Q: What surface of the target does this antibody Fv cover?

A: The target is SpaK, a SPI-1 type III secretion system chaperone from Pantoea. The Fv lies across a mostly helical face, with hydrophobic patches among charged side chains. All structures and outcomes here are computed predictions, not assay results.

Q: Here is the target: MDIDLAELVRQALLANGCDASVLGNFDSHSTISLEFNTLPDMLLSLHHDQVLIWMRLCEHHLPHIERCAPALITLLMEAAPFAITDQMQISEDDGYTVLKCLVKPAALQDVDAFSNALEAFYVSAEKFLEVLR

And the starting design: VH: EVQLQESGPSLVKPSQTLSLTCSVTGDDEYIFLLSWIRKFPGNKLEYMGYIFIAILTNYHPSLKSRISITRDTSKNQYYLQLNSVTTEDTATYYCASGVLSVWGAGTTVTVSS VL: DIVLTQSPATLSVTPGDSVSLSCRASQSVALLDHWYQQKSHESPRLLIKYAFLQASGIPSRFSGSGSGTDFTLSINSVETEDFGMYFCQQDQKNPLTFGGGTKLEIK

Folding the sequences together gives this model.
Amino acid sequence: MDIDLAELVRQALLANGCDASVLGNFDSHSTISLEFNTLPDMLLSLHHDQVLIWMRLCEHHLPHIERCAPALITLLMEAAPFAITDQMQISEDDGYTVLKCLVKPAALQDVDAFSNALEAFYVSAEKFLEVLR
Amino acid sequence: EVQLQESGPSLVKPSQTLSLTCSVTGDDEYIFLLSWIRKFPGNKLEYMGYIFIAILTNYHPSLKSRISITRDTSKNQYYLQLNSVTTEDTATYYCASGVLSVWGAGTTVTVSS
Amino acid sequence: DIVLTQSPATLSVTPGDSVSLSCRASQSVALLDHWYQQKSHESPRLLIKYAFLQASGIPSRFSGSGSGTDFTLSINSVETEDFGMYFCQQDQKNPLTFGGGTKLEIK
């Protein structure tokens, strides 16, 4: 599947009445940034013909992660139907706690499916952020 | 800090449409997920629904046929419309952001003839 | 809809007492139970998130426990500013629902 990720994102935002100012710096080569005022940036990358949605939740601080672990695990166990594995992932990357998933091909088929995946990721990300605040 | 303020009429007659505005001010004036909640006499809280970005909405099933949550992106304002109100819609109405961590001050609406 | 049942409906206490407020869910909400305080003429304030995590700026005398269907908000040594309404809320399943509230009042 040959995906024009930038066009898919643009079409989804326009179809939902969102003006282009939500788009951050447009990286035409690998990563698209969606800038939110109340959340960290939502990042979209194309890796090996798969779409990764990811977010840097906070700086990585192991004692804080350990305190929040029961809540984090509870959220990780929830289903994420838009993700290939049906679940979200958390990792440490470059000093940050990162929330991420690979998007199902079905969620990339059209603008409506992709818009629903973006909404679902956003709603889930807010829960993870609230745990970590 | 983000601040939310509800405004609208304090009295609405039965069968009319209740229209409320949530105004967003402060350091962060753009909210991507905004919710409406109401508190009935007797202290019962009901989550009414949310709007994501500008168009995507999610409503309480019992209100779905008569509720509308919308946004005016040019004014950074959000709107609640509730059609065909009855005295049972008398409540204090709140807007709230995100995971209900920031709430407006609330506005009390009485529905009576 | 997931029904949250709070008990007791009213708690009359003297400042300095320690109290526990109960929230029971009609089905499991895992740890997705949250507690709010609402004083007279104020909007709700988040106290406890995800059953046991204190919200920012909340005094240490407030704590939460429980999982699944049974949750408790504990207040050690109630202070005069603590009187008001307390609500639990779940966000495991849409629609989001609140408990009926417990009124904490001075004896």
């Amino acid at each position: 599947m040959d995906i024009d990720l930038a066009e898919l994102v643009r079409q989804a935002l326009l179809a939902n009445g969102c003006d282009a100012s939500v788009l951050g710096n447009f990286d035409s080569h690998s990563t698209i940034s969606l800038e939110f005022n109340t959340l960290p940036d939502m990042l979209l990358s194309l890796h090996h013909d798969q779409v990764l949605i990811w977010m840097r939740l906070c700086e990585h601080h192991l004692p804080h992660i350990e305190r929040c672990a029961p809540a984090l695990i509870t959220l990780l166990m929830e289903a994420a139907p838009f993700a290939i594995t049906d679940q979200m992932q958390i990792s440490e990357d470059d000093g940050y706690t990162v929330l991420k998933c690979l998007v199902k091909p079905a969620a990339l088929q059209d603008v409506d499916a992709f818009s629903n995946a973006l909404e679902a990721f956003y709603v889930s990300a807010e829960k993870f952020l609230e745990v970590l605040r | 800090e983000v601040q939310l303020q509800e405004s609208g009429p304090s009295l609405v007659k039965p069968s009319q449409t209740l229209s409320l505005t949530c105004s967003v001010t402060g350091d962060d004036e753009y909210i991507f997920l905004l919710s409406w909640i109401r508190k009935f006499p007797g202290n019962k809280l009901e989550y009414m629904g949310y709007i994501f970005i500008a168009i995507l909405t999610n409503y309480h099933p019992s209100l779905k046929s008569r509720i509308s949550i919308t946004r005016d992106t040019s004014k950074n304002q959000y709107y609640l419309q509730l059609n065909s109100v009855t005295t049972e819609d008398t409540a204090t109405y709140y807007c709230a952001s995100g995971v209900l961590s920031v709430w407006g001050a609330g506005t009390t609406v009485t529905v009576s003839s | 809809d997931i029904v949250l049942t709070q008990s007791p409906a009213t708690l009359s206490v003297t400042p300095g007492d320690s109290v526990s407020l109960s929230c029971r869910a009609s089905q499991s909400v895992a740890l997705l139970d949250h507690w709010y305080q609402q004083k007279s003429h104020e909007s709700p304030r988040l106290l406890i998130k995800y059953a046991f995590l204190q919200a920012s700026g909340i005094p240490s005398r407030f704590s939460g426990s429980g999982s699944g269907t049974d949750f408790t908000l504990s207040i050690n040594s109630v202070e005069t500013e603590d009187f008001g309404m307390y609500f639990c809320q779940q966000d495991q399943k849409n629609p989001l629902t609140f408990g009926g509230g417990t009124k904490l009042e001075i004896k």

Numbering is sequential along each chain; binder residues carry VH or VL, and the rest are the target's. VH L33 packs on Y122. How should VH L33→Q rank against the parent sequence?

A: Far below it in predicted binding, so the leucine stays. No reliable pose emerges. A polar amide is probably a poor replacement for a hydrocarbon against that aromatic ring.

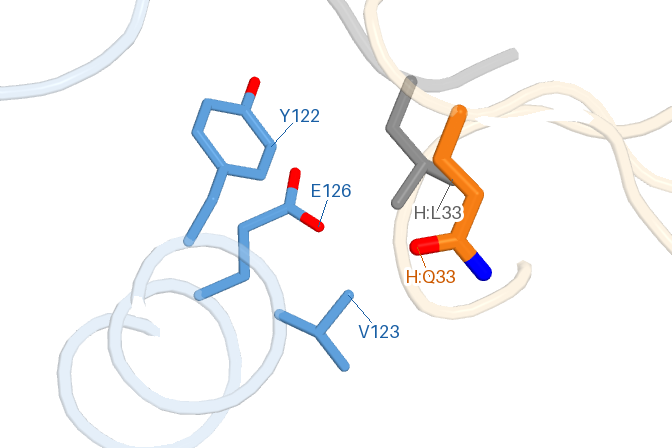
VH L33→Q near Y122, V123 and E126, with the old side chain gray, the new one orange and target residues blue. Each close-up shows one of several predicted models, with close polar atoms joined by dashes; the discussion ignores those that don't recur across predictions.

Q: VH Y50 hydrogen-bonds to E119. If I introduce VH Y50→F, does binding go down?

A: Yes, predicted binding drops sharply, and the tyrosine is kept. The complex cannot be placed with confidence. Only the hydroxyl is removed, which suggests its bond to the carboxylate is an anchor.

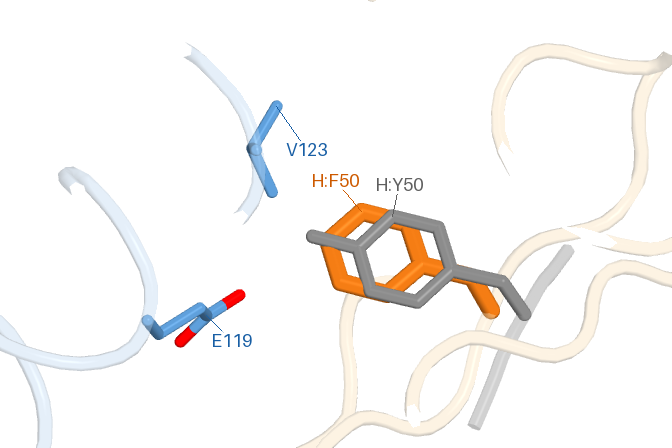
VH Y50→F near E119 and V123.

Q: VH L56 rests against N16 and E119. Does VH L56→R give the target a stronger partner?

A: Yes, a much stronger one is predicted, and it becomes the parent sequence. The arginine forms a salt bridge with E119, hydrogen-bonds to N116 and packs on N16, S115 and N116. VH V99 also gains contact with K127. A long, positive hydrogen-bond donor likely suits this polar, acidic patch better than leucine.

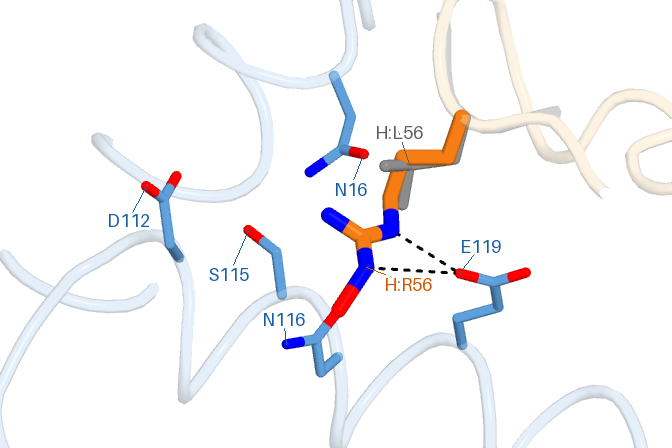
VH L56→R among N16, D112, S115, N116 and E119.

Q: VH L33 touches Y122, and VL L31 touches P70 and T74. VL K49 salt-bridges to E130 and hydrogen-bonds to the backbone of E130 and R133. Where does a variant with VH L33→I, VL L31→I and VL K49→R rank?

A: Far below the parent sequence in the prediction, so it is dropped. The isoleucines add contact with V123 and A71, respectively. The arginine bonds to the backbone of E130, V131 and R133 but lacks the salt bridge. VL Y50, VL L53 and VL D91 each lose a contact too. The light chain may sit less well, though no substitution can be blamed individually.

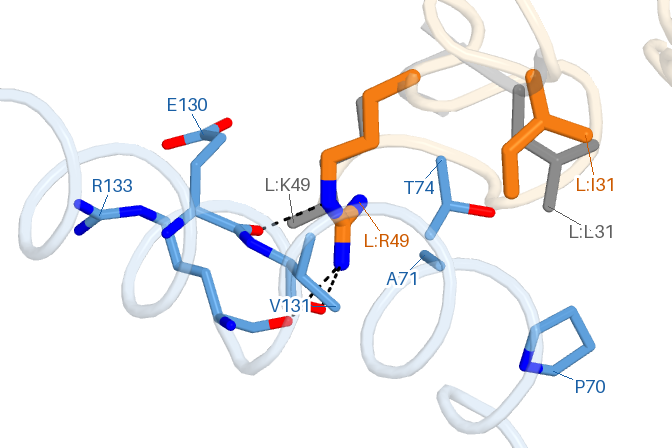
VL K49→R and VL L31→I with P70, A71, T74, E130, V131 and R133.

Q: VH Y50 bonds to E119, VL L31 lies on P70 and T74, and VL L53 on C68 and V131. Does binding fall with VH Y50→F, VL L31→I and VL L53→F?

A: Yes, it is predicted to fall steeply, and none is kept. There is no dependable pose. VH Y50→F does this on its own, so the variant says little about the other two.

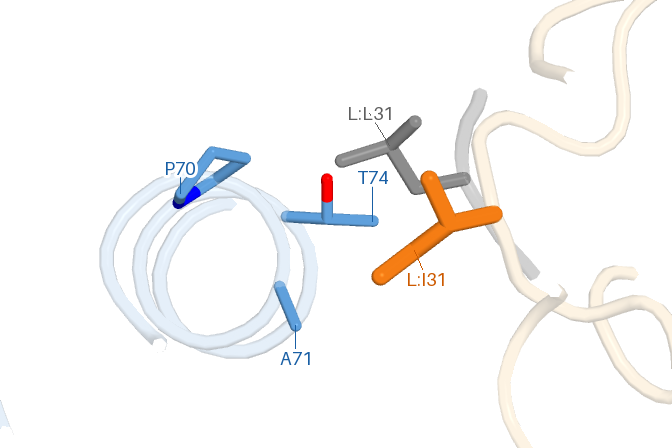
VL L31→I near P70, A71 and T74.

Q: VH A54 packs on G17 and shares a backbone hydrogen bond with N16, while VL K49 pairs with E130. Do VH A54→T and VL K49→N make a stronger partner?

A: No, a much weaker one is expected, and the parent sequence stands. The threonine still touches G17 and bonds to the N16 backbone, but the short, neutral asparagine hardly reaches E130. VL Y50 and VL D91 also lose their bonds to K127. Losing the lysine's charge and reach is a plausible cause, though it is not isolated.

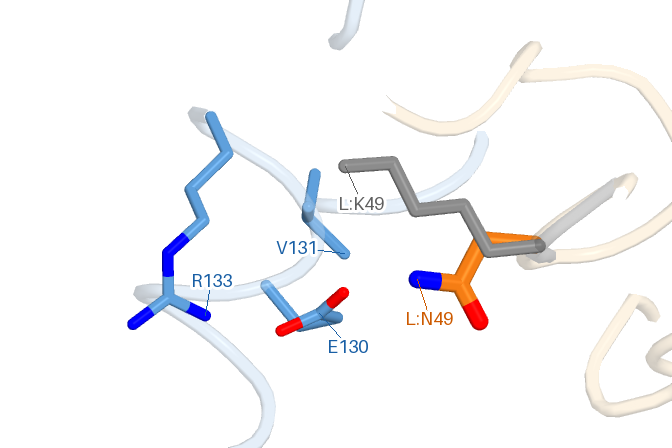
VL K49→N near E130, V131 and R133.

Q: VH F32 packs on V22, F36 and Y122, and VL F52 on P70. How does VH F32→A with VL F52→Y rank?

A: Above the parent sequence in predicted binding, and both carry forward. The alanine gives up V22 but keeps F36 and Y122, and VH I53 now touches F36. The tyrosine packs on P70 and A71 and hydrogen-bonds to the backbone of R67 and A71. Those bonds may explain the gain, but the smaller VH residue could also help.

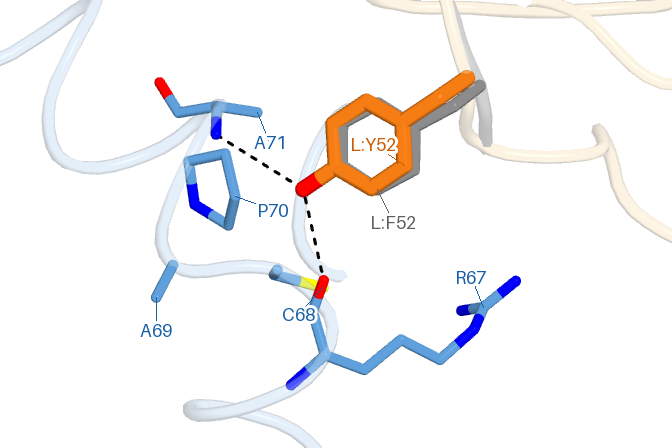
VL F52→Y beside R67, C68, A69, P70 and A71.

Q: VH D28 has no consistent contact with the target. Does VH D28→S lower binding?

A: No, predicted binding holds steady, and the substitution is not adopted. The serine makes no lasting contact either, so the target probably senses little difference.

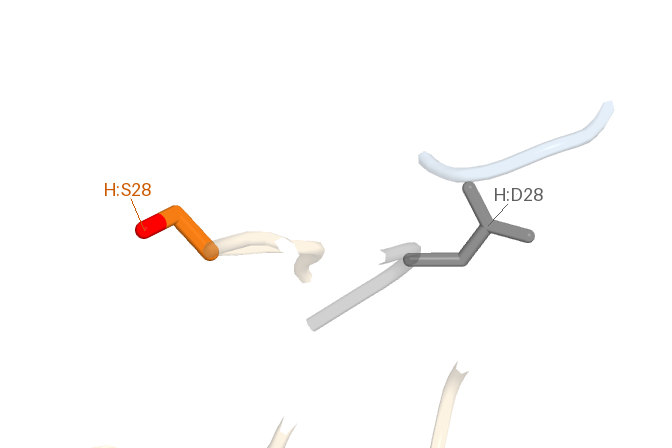
VH D28→S, with the earlier binder laid onto the new pose and no target residue close enough to draw.

Q: VH R56 now salt-bridges to D112 and E119 and hydrogen-bonds to N16 and N116. VL L53 touches C68 and V131. Would VH R56→K with VL L53→F be a stronger partner?

A: No, a far weaker one by prediction, so both are discarded. The pose is too uncertain to read. Lysine keeps the charge but may be unable to bridge as many groups as arginine; alternatively, phenylalanine may crowd its site.

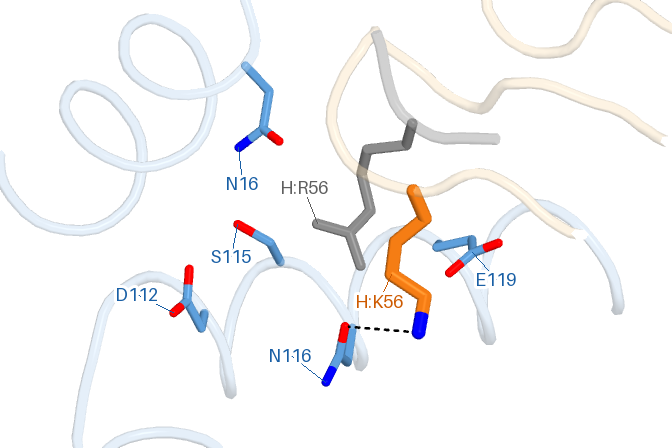
VH R56→K among N16, D112, S115, N116 and E119.

Q: VH Y50 bonds to E119, VL L32 touches T74, and VL Y52 engages R67, P70 and A71. Where would you rank VH Y50→M, VL L32→G and VL Y52→T together?

A: Far below the parent sequence in modelled binding, and they go no further. The methionine only grazes E119, the glycine and threonine make no stable contact, and VL Y50 loses K127. Giving up hydrogen bonds and packing at once probably accounts for it.

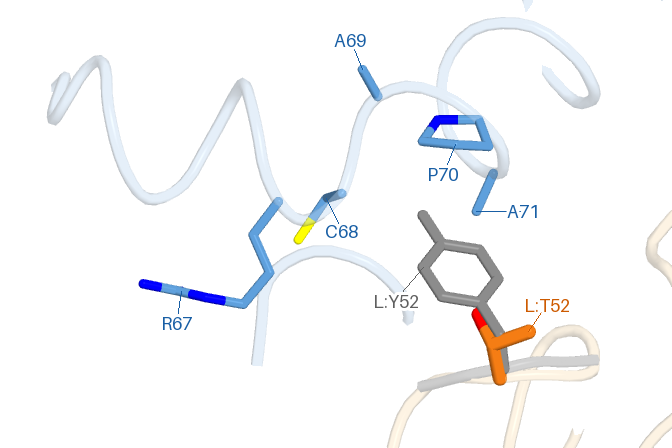
VL Y52→T beside R67, C68, A69, P70 and A71.

Q: VH I55 packs on N16, VH S101 just brushes E130, and VL D91 has a backbone hydrogen bond to K127. If I introduce VH I55→T, VH S101→R and VL D91→N, does binding go down?

A: No, it is predicted to go up, and all three join the parent sequence. The threonine keeps N16 and adds a hydrogen bond to the A15 backbone. The arginine salt-bridges to E130 and packs on R133, despite their like charges. The asparagine only skims E78 and K127. The new polar pairings may outweigh the lost bond, but the credit cannot be divided.

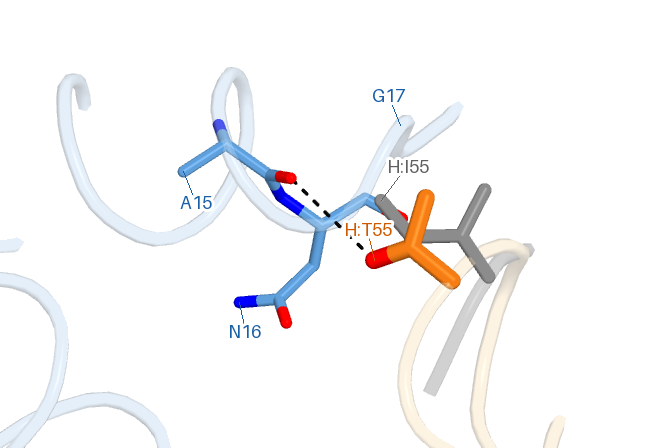
VH I55→T beside A15, N16 and G17.

Q: VH L33 sits on Y122, and VH G98 scarcely touches E126. Does the target get a stronger partner from VH L33→N and VH G98→K?

A: No, a weaker one is predicted, so neither is retained. The asparagine only brushes Y122, V123 and E126, and the lysine gets close to E126 and E130 without a salt bridge. VH Y30 gains a backbone bond to T38, but VH A32 loses F36 and VL K49 loses its salt bridge to E130. This again hints that VH position 33 favors a nonpolar residue, though the new lysine may share the blame.

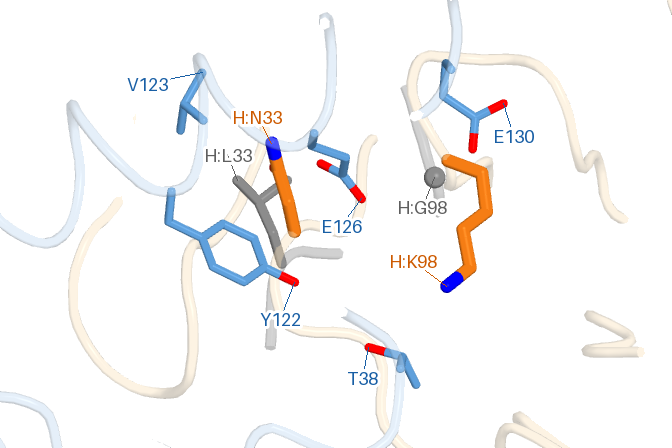
VH L33→N and VH G98→K with T38, Y122, V123, E126 and E130.

Q: In the current parent sequence, VH D28 packs on N37. How does VH D28→S rank here?

A: About level in predicted binding, so the aspartate remains. The serine barely reaches N37, suggesting this contact contributes little.

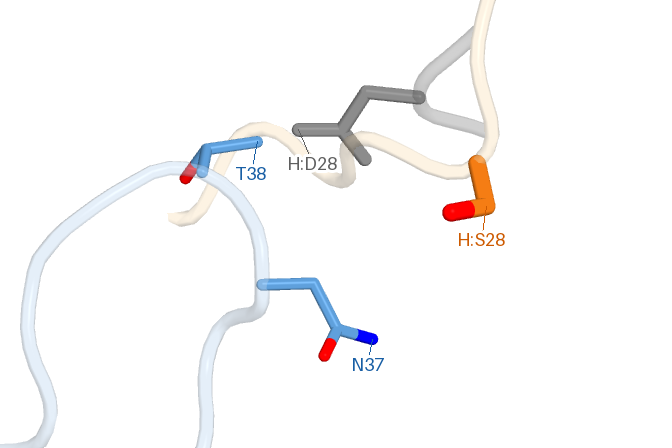
VH D28→S near N37 and T38.

Q: VH F52 packs on E119 and Y122. VL Y50 packs on A71, E130 and V131 and bonds to the K127 backbone. Does binding drop with VH F52→Y and VL Y50→L?

A: Yes, a large drop is predicted, and the parent sequence is unchanged. The new tyrosine keeps the same partners, while the leucine retains A71 and V131 but loses E130 and the K127 bond. That loss is the likelier cause, although the added VH hydroxyl is not tested separately.

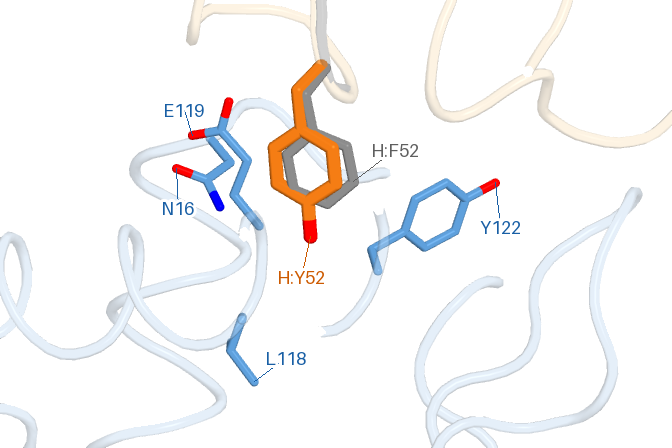
VH F52→Y near N16, L118, E119 and Y122.

Q: Which design is best overall?

A: The one carrying VH F32→A, VH I55→T, VH L56→R, VH S101→R, VL F52→Y and VL D91→N. It has a confidently modelled interface and is predicted to bind far better than the start.

Its sequence is: VH: EVQLQESGPSLVKPSQTLSLTCSVTGDDEYIALLSWIRKFPGNKLEYMGYIFIATRTNYHPSLKSRISITRDTSKNQYYLQLNSVTTEDTATYYCASGVLRVWGAGTTVTVSS VL: DIVLTQSPATLSVTPGDSVSLSCRASQSVALLDHWYQQKSHESPRLLIKYAYLQASGIPSRFSGSGSGTDFTLSINSVETEDFGMYFCQQNQKNPLTFGGGTKLEIK

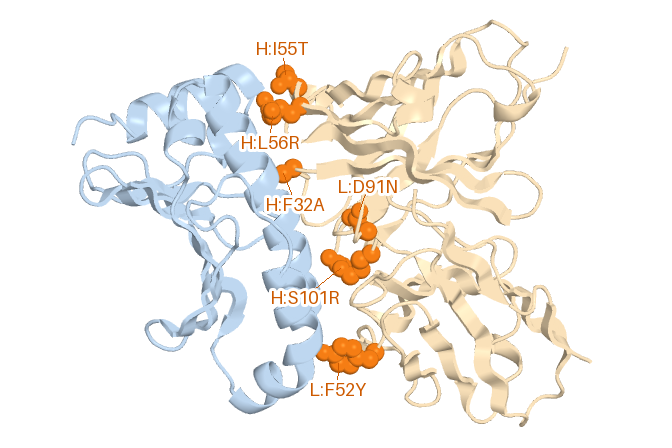
The whole final complex, with the target pale blue, the binder pale orange and side chains that differ from the start as orange spheres.

Q: So what does this target want from a binder?

A: The predictions favor hydrogen-bond donors and positive charge around E119, supplied by tyrosine at VH 50 and arginine at VH 56, and leucine at VH 33 against Y122. Single substitutions support those three.

The rest comes from combined changes and is less certain. Around E130, the favored set is lysine at VL 49, arginine at VH 101 and tyrosine at VL 50. Tyrosine at VL 52 and threonine at VH 55 offer hydroxyls to exposed target backbone. VH 32 can be small, and VH 28 tolerates aspartate or serine.

The predictions argue against polar amides at VH 33 and against removing the VH Y50 hydroxyl. They also caution against assuming that lysine and arginine are interchangeable, or that extra packing makes up for a lost salt bridge.